# Side-chain changes in a minibinder against a type I restriction enzyme R protein domain

The binder covers a surface of helix, strands and loops that mixes hydrophobic, polar and charged side chains. This surface belongs to the target, a type I restriction enzyme R protein N-terminal domain-containing protein.

Target sequence: MQKLNFPTYTFRFKNSENKVSIFDEIRKKFIVLTPEEWVRQNVICFLLEEKKYPKSYINVEKIIKINGLTKRYDIVVFEPNGKIFLLIECKAPEVPISQNTFDQIARYNIVLEAKYLMVTNGLNHYFCKMDFENQKYLFLKELPEFIK

Starting minibinder, 94 residues: MKDPAARNFLRQASAIIRREAGKLPGSRRRRVLELVDELEEAGRRDDFDRMFQILLEIARAFGIPQSYKEEIRRKSRRRSWIKAAAYLSMVVEQ

The two are predicted to dock like this:
């Protein structure tokens, strides 16, 4: 498995018929391991172990519907009040993060109004806060602490 | 338009709307393309109220349901066109 720019975490793996699967602690099941899934699982561990986000507010591959608009997000973190605290997009490590990546996520976020965004390919991590009044994002050095 | 980020967003949203307008039948397509030209002109003047009204007309021309208004009507009028354009561009490109 490719080394990512995260601490080393312990994972559960399963081999079946020449496929490796990784256990997803949020969805409570084994998922076929791909380069993107490897990034996603490391992000989940980062949230749980480094940032101490409550597991119950973390959703993986969440489908969000708004009046006929349907969009799946890699990871969504909700606040207790039901608003979106953080949206995360995960890419495979070989996929470069571009300005188009941010433009699309920011456009979607105008509707969703998540407080924070994260984009990562496992090697480069970007965190930002959306300034909706001025239609711009403020890049952060680290992911914020979960609200309290 | 004075705000560079808003100008870039308008350019992106307009491009998406024009692309999807190409899928509409004749008279509706022409109506949408005219409305997008008007939207960009209003944007150059920072006429946000006019931009919002044009976006509602574009949504109507695409046949988007009235519930669209509920998603955007509670925002500040200064920035309501941004949410209208975001939602519209996302819906039409699906």
């Amino acid at each position: 498995m490719q080394k990512l720019n995260f601490p080393t975490y312990t994972f559960r793996f399963k081999n079946s018929e020449n496929k490796v699967s990784i256990f997803d602690e949020i969805r409570k099941k084994f998922i076929v391991l791909t380069p993107e899934e490897w990034v996603r699982q490391n992000v989940i561990c980062f949230l749980l172990e480094e940032k101490k986000y409550p597991k119950s507010y973390i959703n993986v591959e969440k489908i969000i519907k708004i009046n006929g608009l349907t969009k799946r997000y890699d990871i969504v973190v909700f606040e207790p009040n039901g608003k979106i605290f953080l949206l995360i997009e995960c890419k495979a490590p070989e996929v470069p993060i571009s300005q188009n990546t941010f433009d699309q996520i920011a456009r979607y976020n105008i509707v969703l109004e998540a407080k924070y965004l994260m984009v990562t390919n496992g090697l480069n991590h970007y965190f930002c806060k959306m300034d909706f009044e001025n239609q711009k994002y403020l890049f952060l050095k680290e992911l914020p602490e979960f609200i309290k | 338009m004075k705000d560079p980020a808003a100008r870039n967003f308008l350019r992106q949203a307009s491009a998406i709307i024009r692309r999807e307008a190409g899928k509409l039948p004749g008279s509706r397509r022409r109506r949408v393309l005219e409305l997008v030209d008007e939207l960009e002109e209003a944007g150059r003047r920072d006429d946000f109220d006019r931009m919002f009204q044009i976006l509602l007309e574009i949504a109507r021309a695409f046949g988007i349901p009235q519930s669209y208004k509920e998603e955007i009507r509670r925002k500040s009028r200064r920035r309501s066109w941004i949410k209208a354009a975001a939602y519209l561009s996302m819906v039409v490109e699906q």

All structures here are computed, so every effect on binding is a prediction rather than a measurement. Each candidate is made from, and compared with, the best design so far, called the reference. Changes always refer to binder residues.

## Candidate 1

K83R, S89A and E93D alter helix 5, and Q94I the binder's last residue. The starting design has no reliable placement on the target, so its contacts are unknown. Of the two designs, the better predicted binder is the reference. The candidate cannot be placed reliably either.

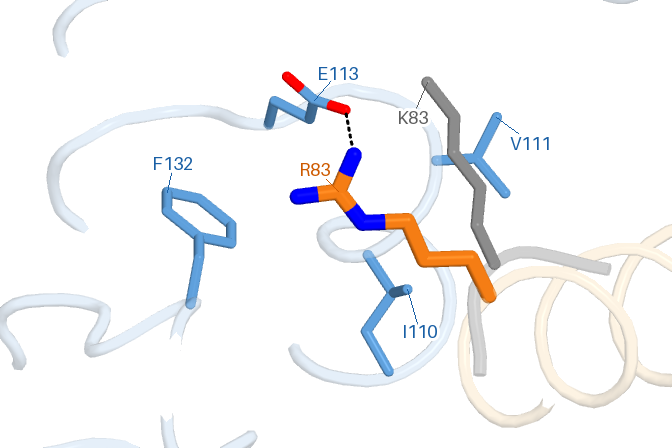
K83R with target I110, V111, E113 and F132; close-ups show the old side chain gray, the new one orange and target residues blue. Each close-up shows one of several predicted models, with close polar atoms joined by dashes; the discussion ignores those that don't recur across predictions.

## Candidate 2

F9L shrinks a helix 1 side chain, alongside R79K and A86I in helix 5 and terminal Q94H. This variant is predicted to bind less avidly than the reference. Its position is uncertain, so contacts offer no explanation.

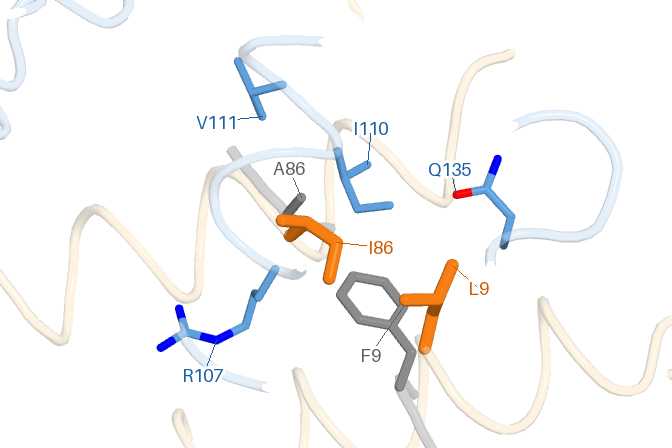
A86I and F9L with target R107, I110, V111 and Q135.

## Candidate 3

A5M and I16W add bulk to helix 1, while M90D puts a charge on helix 5. Grafting them onto the reference loosens its predicted grip. No dependable interface emerges.

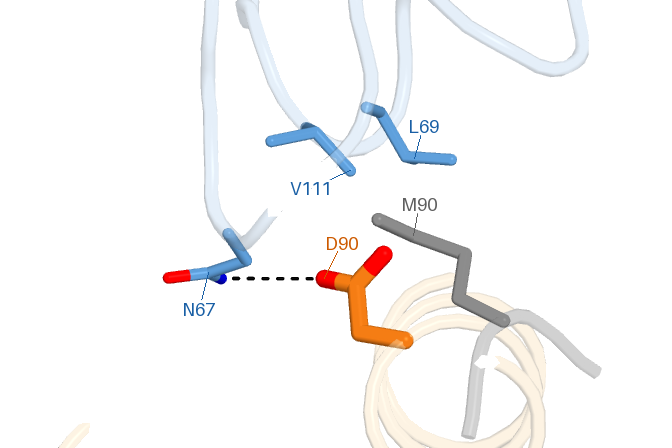
M90D with target N67, L69 and V111, the old binder overlaid on the new pose.

## Candidate 4

D3A, near the N terminus, joins F9L and the helix 5 charge changes K83D and Y87K. Together they are computed to reduce affinity. The binding mode, and hence the cause, stays unresolved.

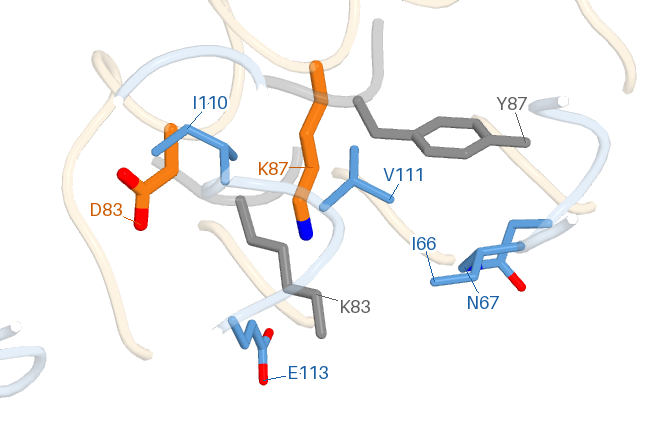
Y87K and K83D with target I66, N67, I110, V111 and E113.

## Candidate 5

E71D shortens an acid in helix 4, R79E and E93R reverse charges in helix 5, and Q94L makes the last residue hydrophobic. This binder is expected to engage the target less tightly than the reference, and has no settled orientation.

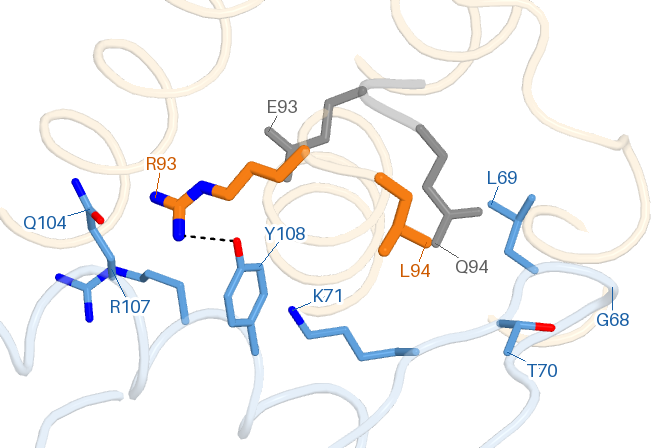
Q94L and E93R with target G68, L69, T70, R107 and Y108.

## Candidate 6

I16L and E71I alter helices 1 and 4, and K83E and M90P helix 5. Between variant and reference, the prediction favors the reference. Proline may disturb the helix, but no trustworthy contacts support that inference.

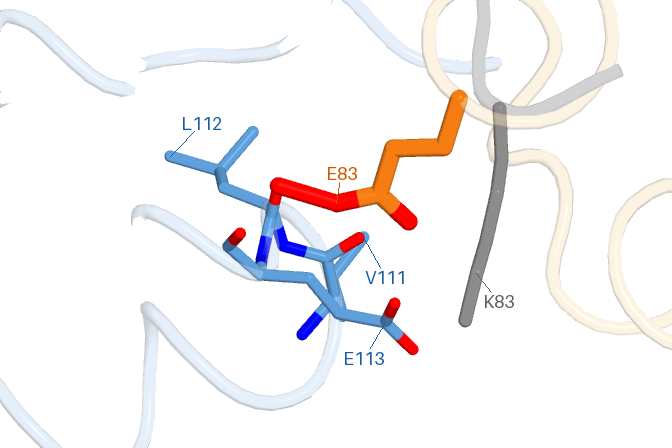
K83E with target V111, L112 and E113, the old binder overlaid on the new pose.

## Candidate 7

A5E and N8E add acids to helix 1, and M90Q makes helix 5 more polar. The variant is predicted to bind less avidly than the reference. Its docking is too uncertain to show why.

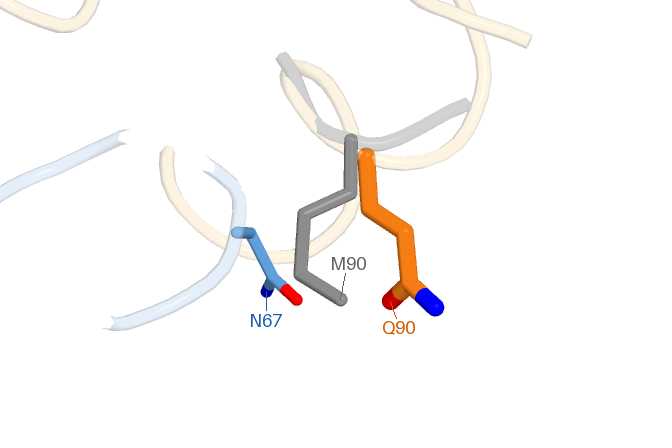
M90Q with target N67, the old binder overlaid on the new pose.

## Candidate 8

D3Q, K83L and E93N remove charges near the chain's ends, while Q12E adds one to helix 1. Introducing them weakens the reference's modelled hold on the target. No contacts can be assigned.

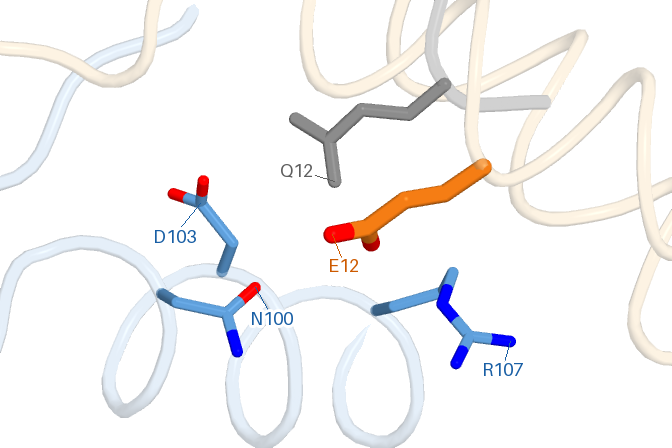
Q12E with target N100, D103 and R107.

## Candidate 9

E93K alone reverses a charge at the end of helix 5. The change is predicted to lower affinity. An acid may be preferable here, although no partner can be identified in this complex.

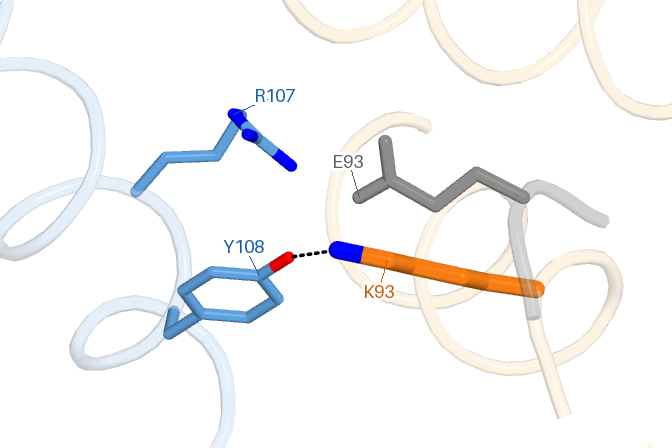
E93K with target R107 and Y108.

## Candidate 10

I82V trims a hydrophobic side chain in helix 5. The binder bearing it is expected to engage less tightly than the reference. Lost hydrophobic surface is a possible cause, but the placement is too doubtful to tell.

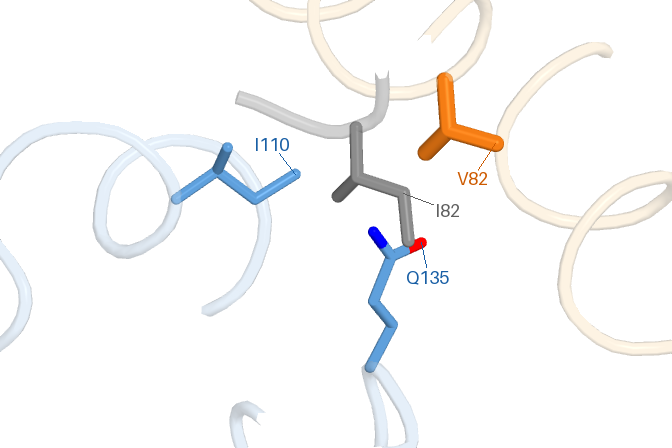
I82V with target I110 and Q135.

## Candidate 11

D3A accompanies Q12F in helix 1 and Y87H in helix 5. Of the pair, the reference is computed to bind better. The candidate has no clear interface to interpret.

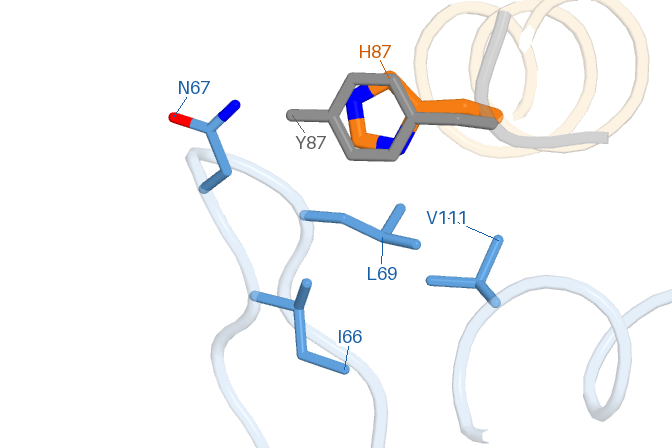
Y87H with target I66, N67, L69 and V111.

## Candidate 12

F9W enlarges a helix 1 aromatic, with Y87H, E93K and Q94L toward the C terminus. The variant is expected to bind less avidly than the reference, still the starting design. Its contacts remain undefined.

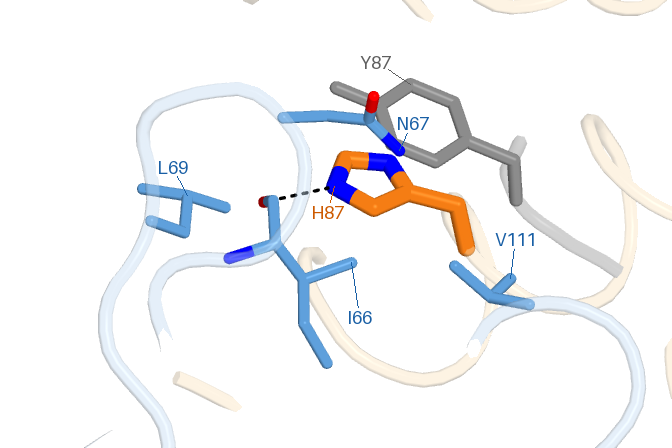
Y87H with target I66, N67, L69 and V111.

## Candidate 13

F9L alone replaces the helix 1 phenylalanine, whose contacts are unknown. Grafting it onto the reference greatly improves the predicted grip, and this candidate becomes the reference.

The binder now takes a well-defined position, with L9 against target R107 and I110. Leucine plausibly fits beside the arginine's aliphatic stem and the isoleucine better than a rigid ring does. Candidates 2 and 4 also contain F9L, so their accompanying changes apparently cancel its benefit.

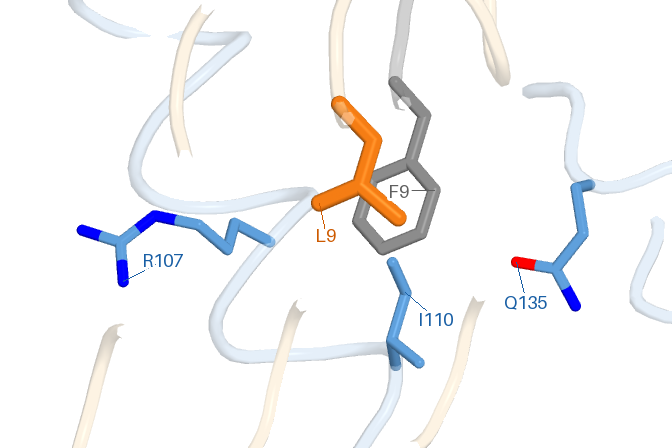
F9L with target R107, I110 and Q135.

## Candidate 14

E71G, A86L and E93Q all alter interface residues. E71 rests against target N67, A86 lies on target I110, and E93 forms a salt bridge with target R107. The combination is predicted to reduce affinity sharply, and the reference stays.

The binder loses its defined position. Glycine may destabilize helix 4, leucine may crowd target I110, and glutamine cannot form a salt bridge, but these effects cannot be separated.

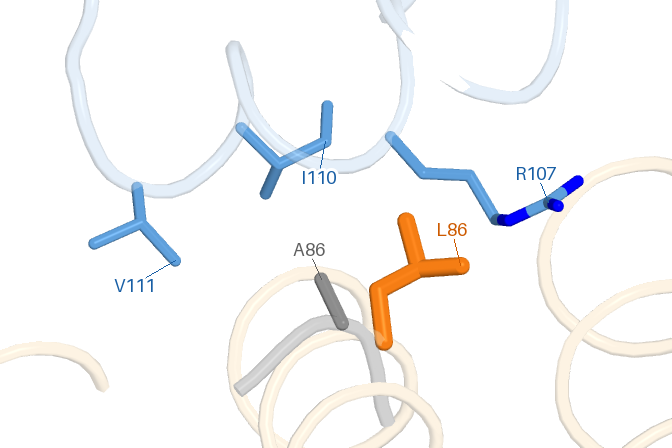
A86L with target R107, I110 and V111.

## Candidate 15

Y68D, K69V and E71K lie in helix 4. Y68 leans on target N67 and G68, E71 touches target N67, and K69 has no lasting contact. The binder bearing these changes is predicted to engage more tightly than the reference, and replaces it.

D68 meets target N67 and forms a backbone hydrogen bond with it, K71 only grazes that asparagine, and V69 has no steady partner. Elsewhere, binder A5 reaches target Q135, and binder R74 and R79 form salt bridges with target E113. Binder Q12 and Y87 lose hydrogen bonds to the target backbone at D103 and N67. The gain may reflect a better polar match around N67 or a broader resettling of the binder.

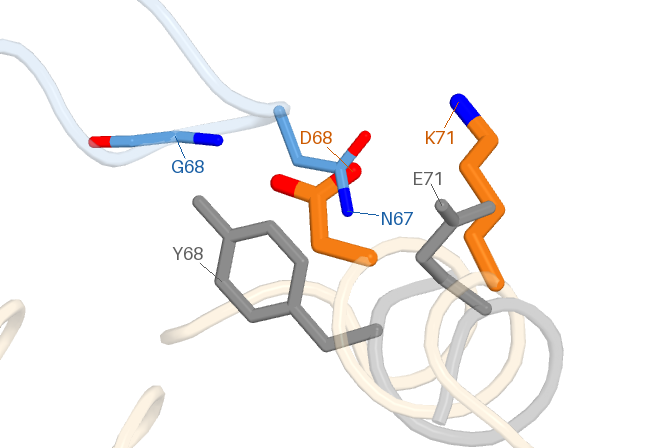
Y68D and E71K with target N67 and G68.

## Candidate 16

N8K, F62E, I72Y and W81F fall in helices 1, 3, 4 and 5. N8 hydrogen-bonds to target D103 and I72 brushes target N67, while F62 and W81 make no persistent target contact. Of the two designs, the variant is by far the better predicted binder, and becomes the reference.

K8 lies against target D103 in a salt bridge, Y72 lightly touches target I66 and V111, and E62 and F81 remain unengaged. Binder Q12 regains its bond to the D103 backbone, while binder K71 hydrogen-bonds to target N67 and binder R79 to the backbone of target F132. The D68 hydrogen bond and the R74 and R79 salt bridges disappear. Charge pairing by K8 is a plausible contributor, though no candidate isolates it.

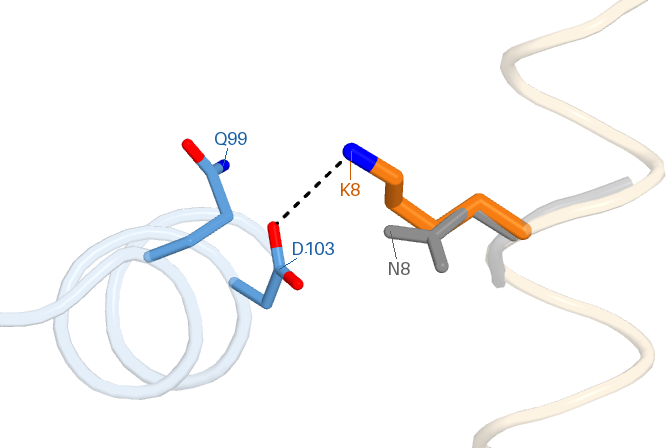
N8K with target Q99 and D103.

## Candidate 17

M90V shortens a helix 5 methionine nestled among target L69, Y108 and V111. The variant is predicted to bind far less avidly than the reference, and is dropped.

V90 keeps target L69 and Y108 but misses V111, which binder Y72 now meets more fully. Binder K83 and V91 lose their packing against target I110 and L69, respectively, and binder Y87 shifts its hydrogen bond from the backbone of target G68 to that of N67. Methionine's length and flexibility probably let it span a hydrophobic patch that short, branched valine cannot.

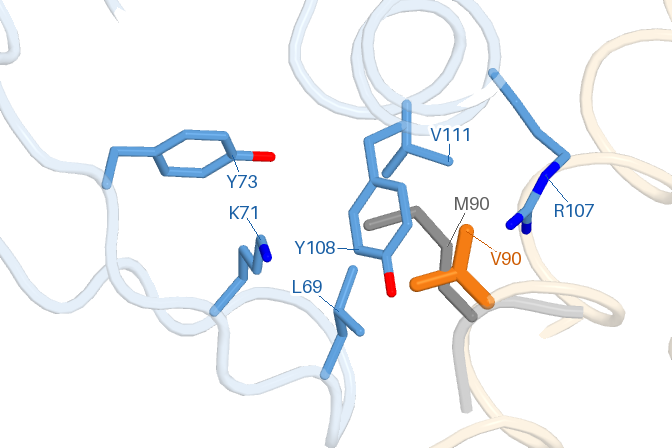
M90V with target L69, Y108 and V111.

## Candidate 18

Q12L, Y72A and E93D alter helices 1, 4 and 5. Q12 bonds to the backbone of target D103 and lies along target R107, with which E93 forms a salt bridge. Y72 skims target I66 and V111. Adding these changes greatly loosens the modelled grip, so the reference stands.

No reliable placement survives. Leucine cannot make the side-chain hydrogen bond, aspartate may fall short of R107, and alanine removes bulk. Any of these could contribute.

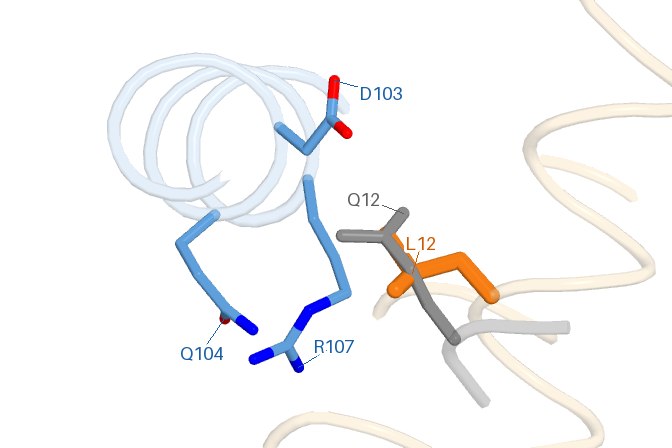
Q12L with target D103, Q104 and R107.

## The resulting design and what the target favors

Candidate 16 is the best overall and is predicted to bind far better than the start. It carries N8K, F9L, F62E, Y68D, K69V, E71K, I72Y and W81F.

Final sequence: MKDPAARKLLRQASAIIRREAGKLPGSRRRRVLELVDELEEAGRRDDFDRMFQILLEIARAEGIPQSDVEKYRRKSRRRSFIKAAAYLSMVVEQ

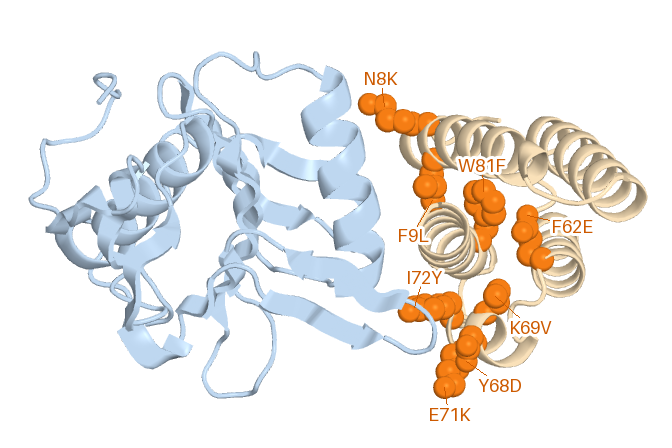
The final complex, with the target pale blue, the binder pale orange and side chains that differ from the start as orange spheres.

The predictions favor an interface carried by binder helices 1 and 5. Single changes give the firmest evidence: leucine at position 9 against target R107 and I110, and a long hydrophobic methionine at 90 across target L69, Y108 and V111. In the starting design, isoleucine is also predicted to outperform valine at 82, and glutamate to outperform lysine at 93. In the final complex, I82 meets target I110 and Q135, and E93 pairs with target R107.

Grouped changes suggest, less firmly, a positive charge at 8 and a hydrogen-bond donor at 12 for target D103, polar residues at 68 and 71 for target N67, and a small residue at 86 against target I110. The predictions argue against an aromatic ring at 9, shortening 82 or 90 to valine, and reversing the charge at 93.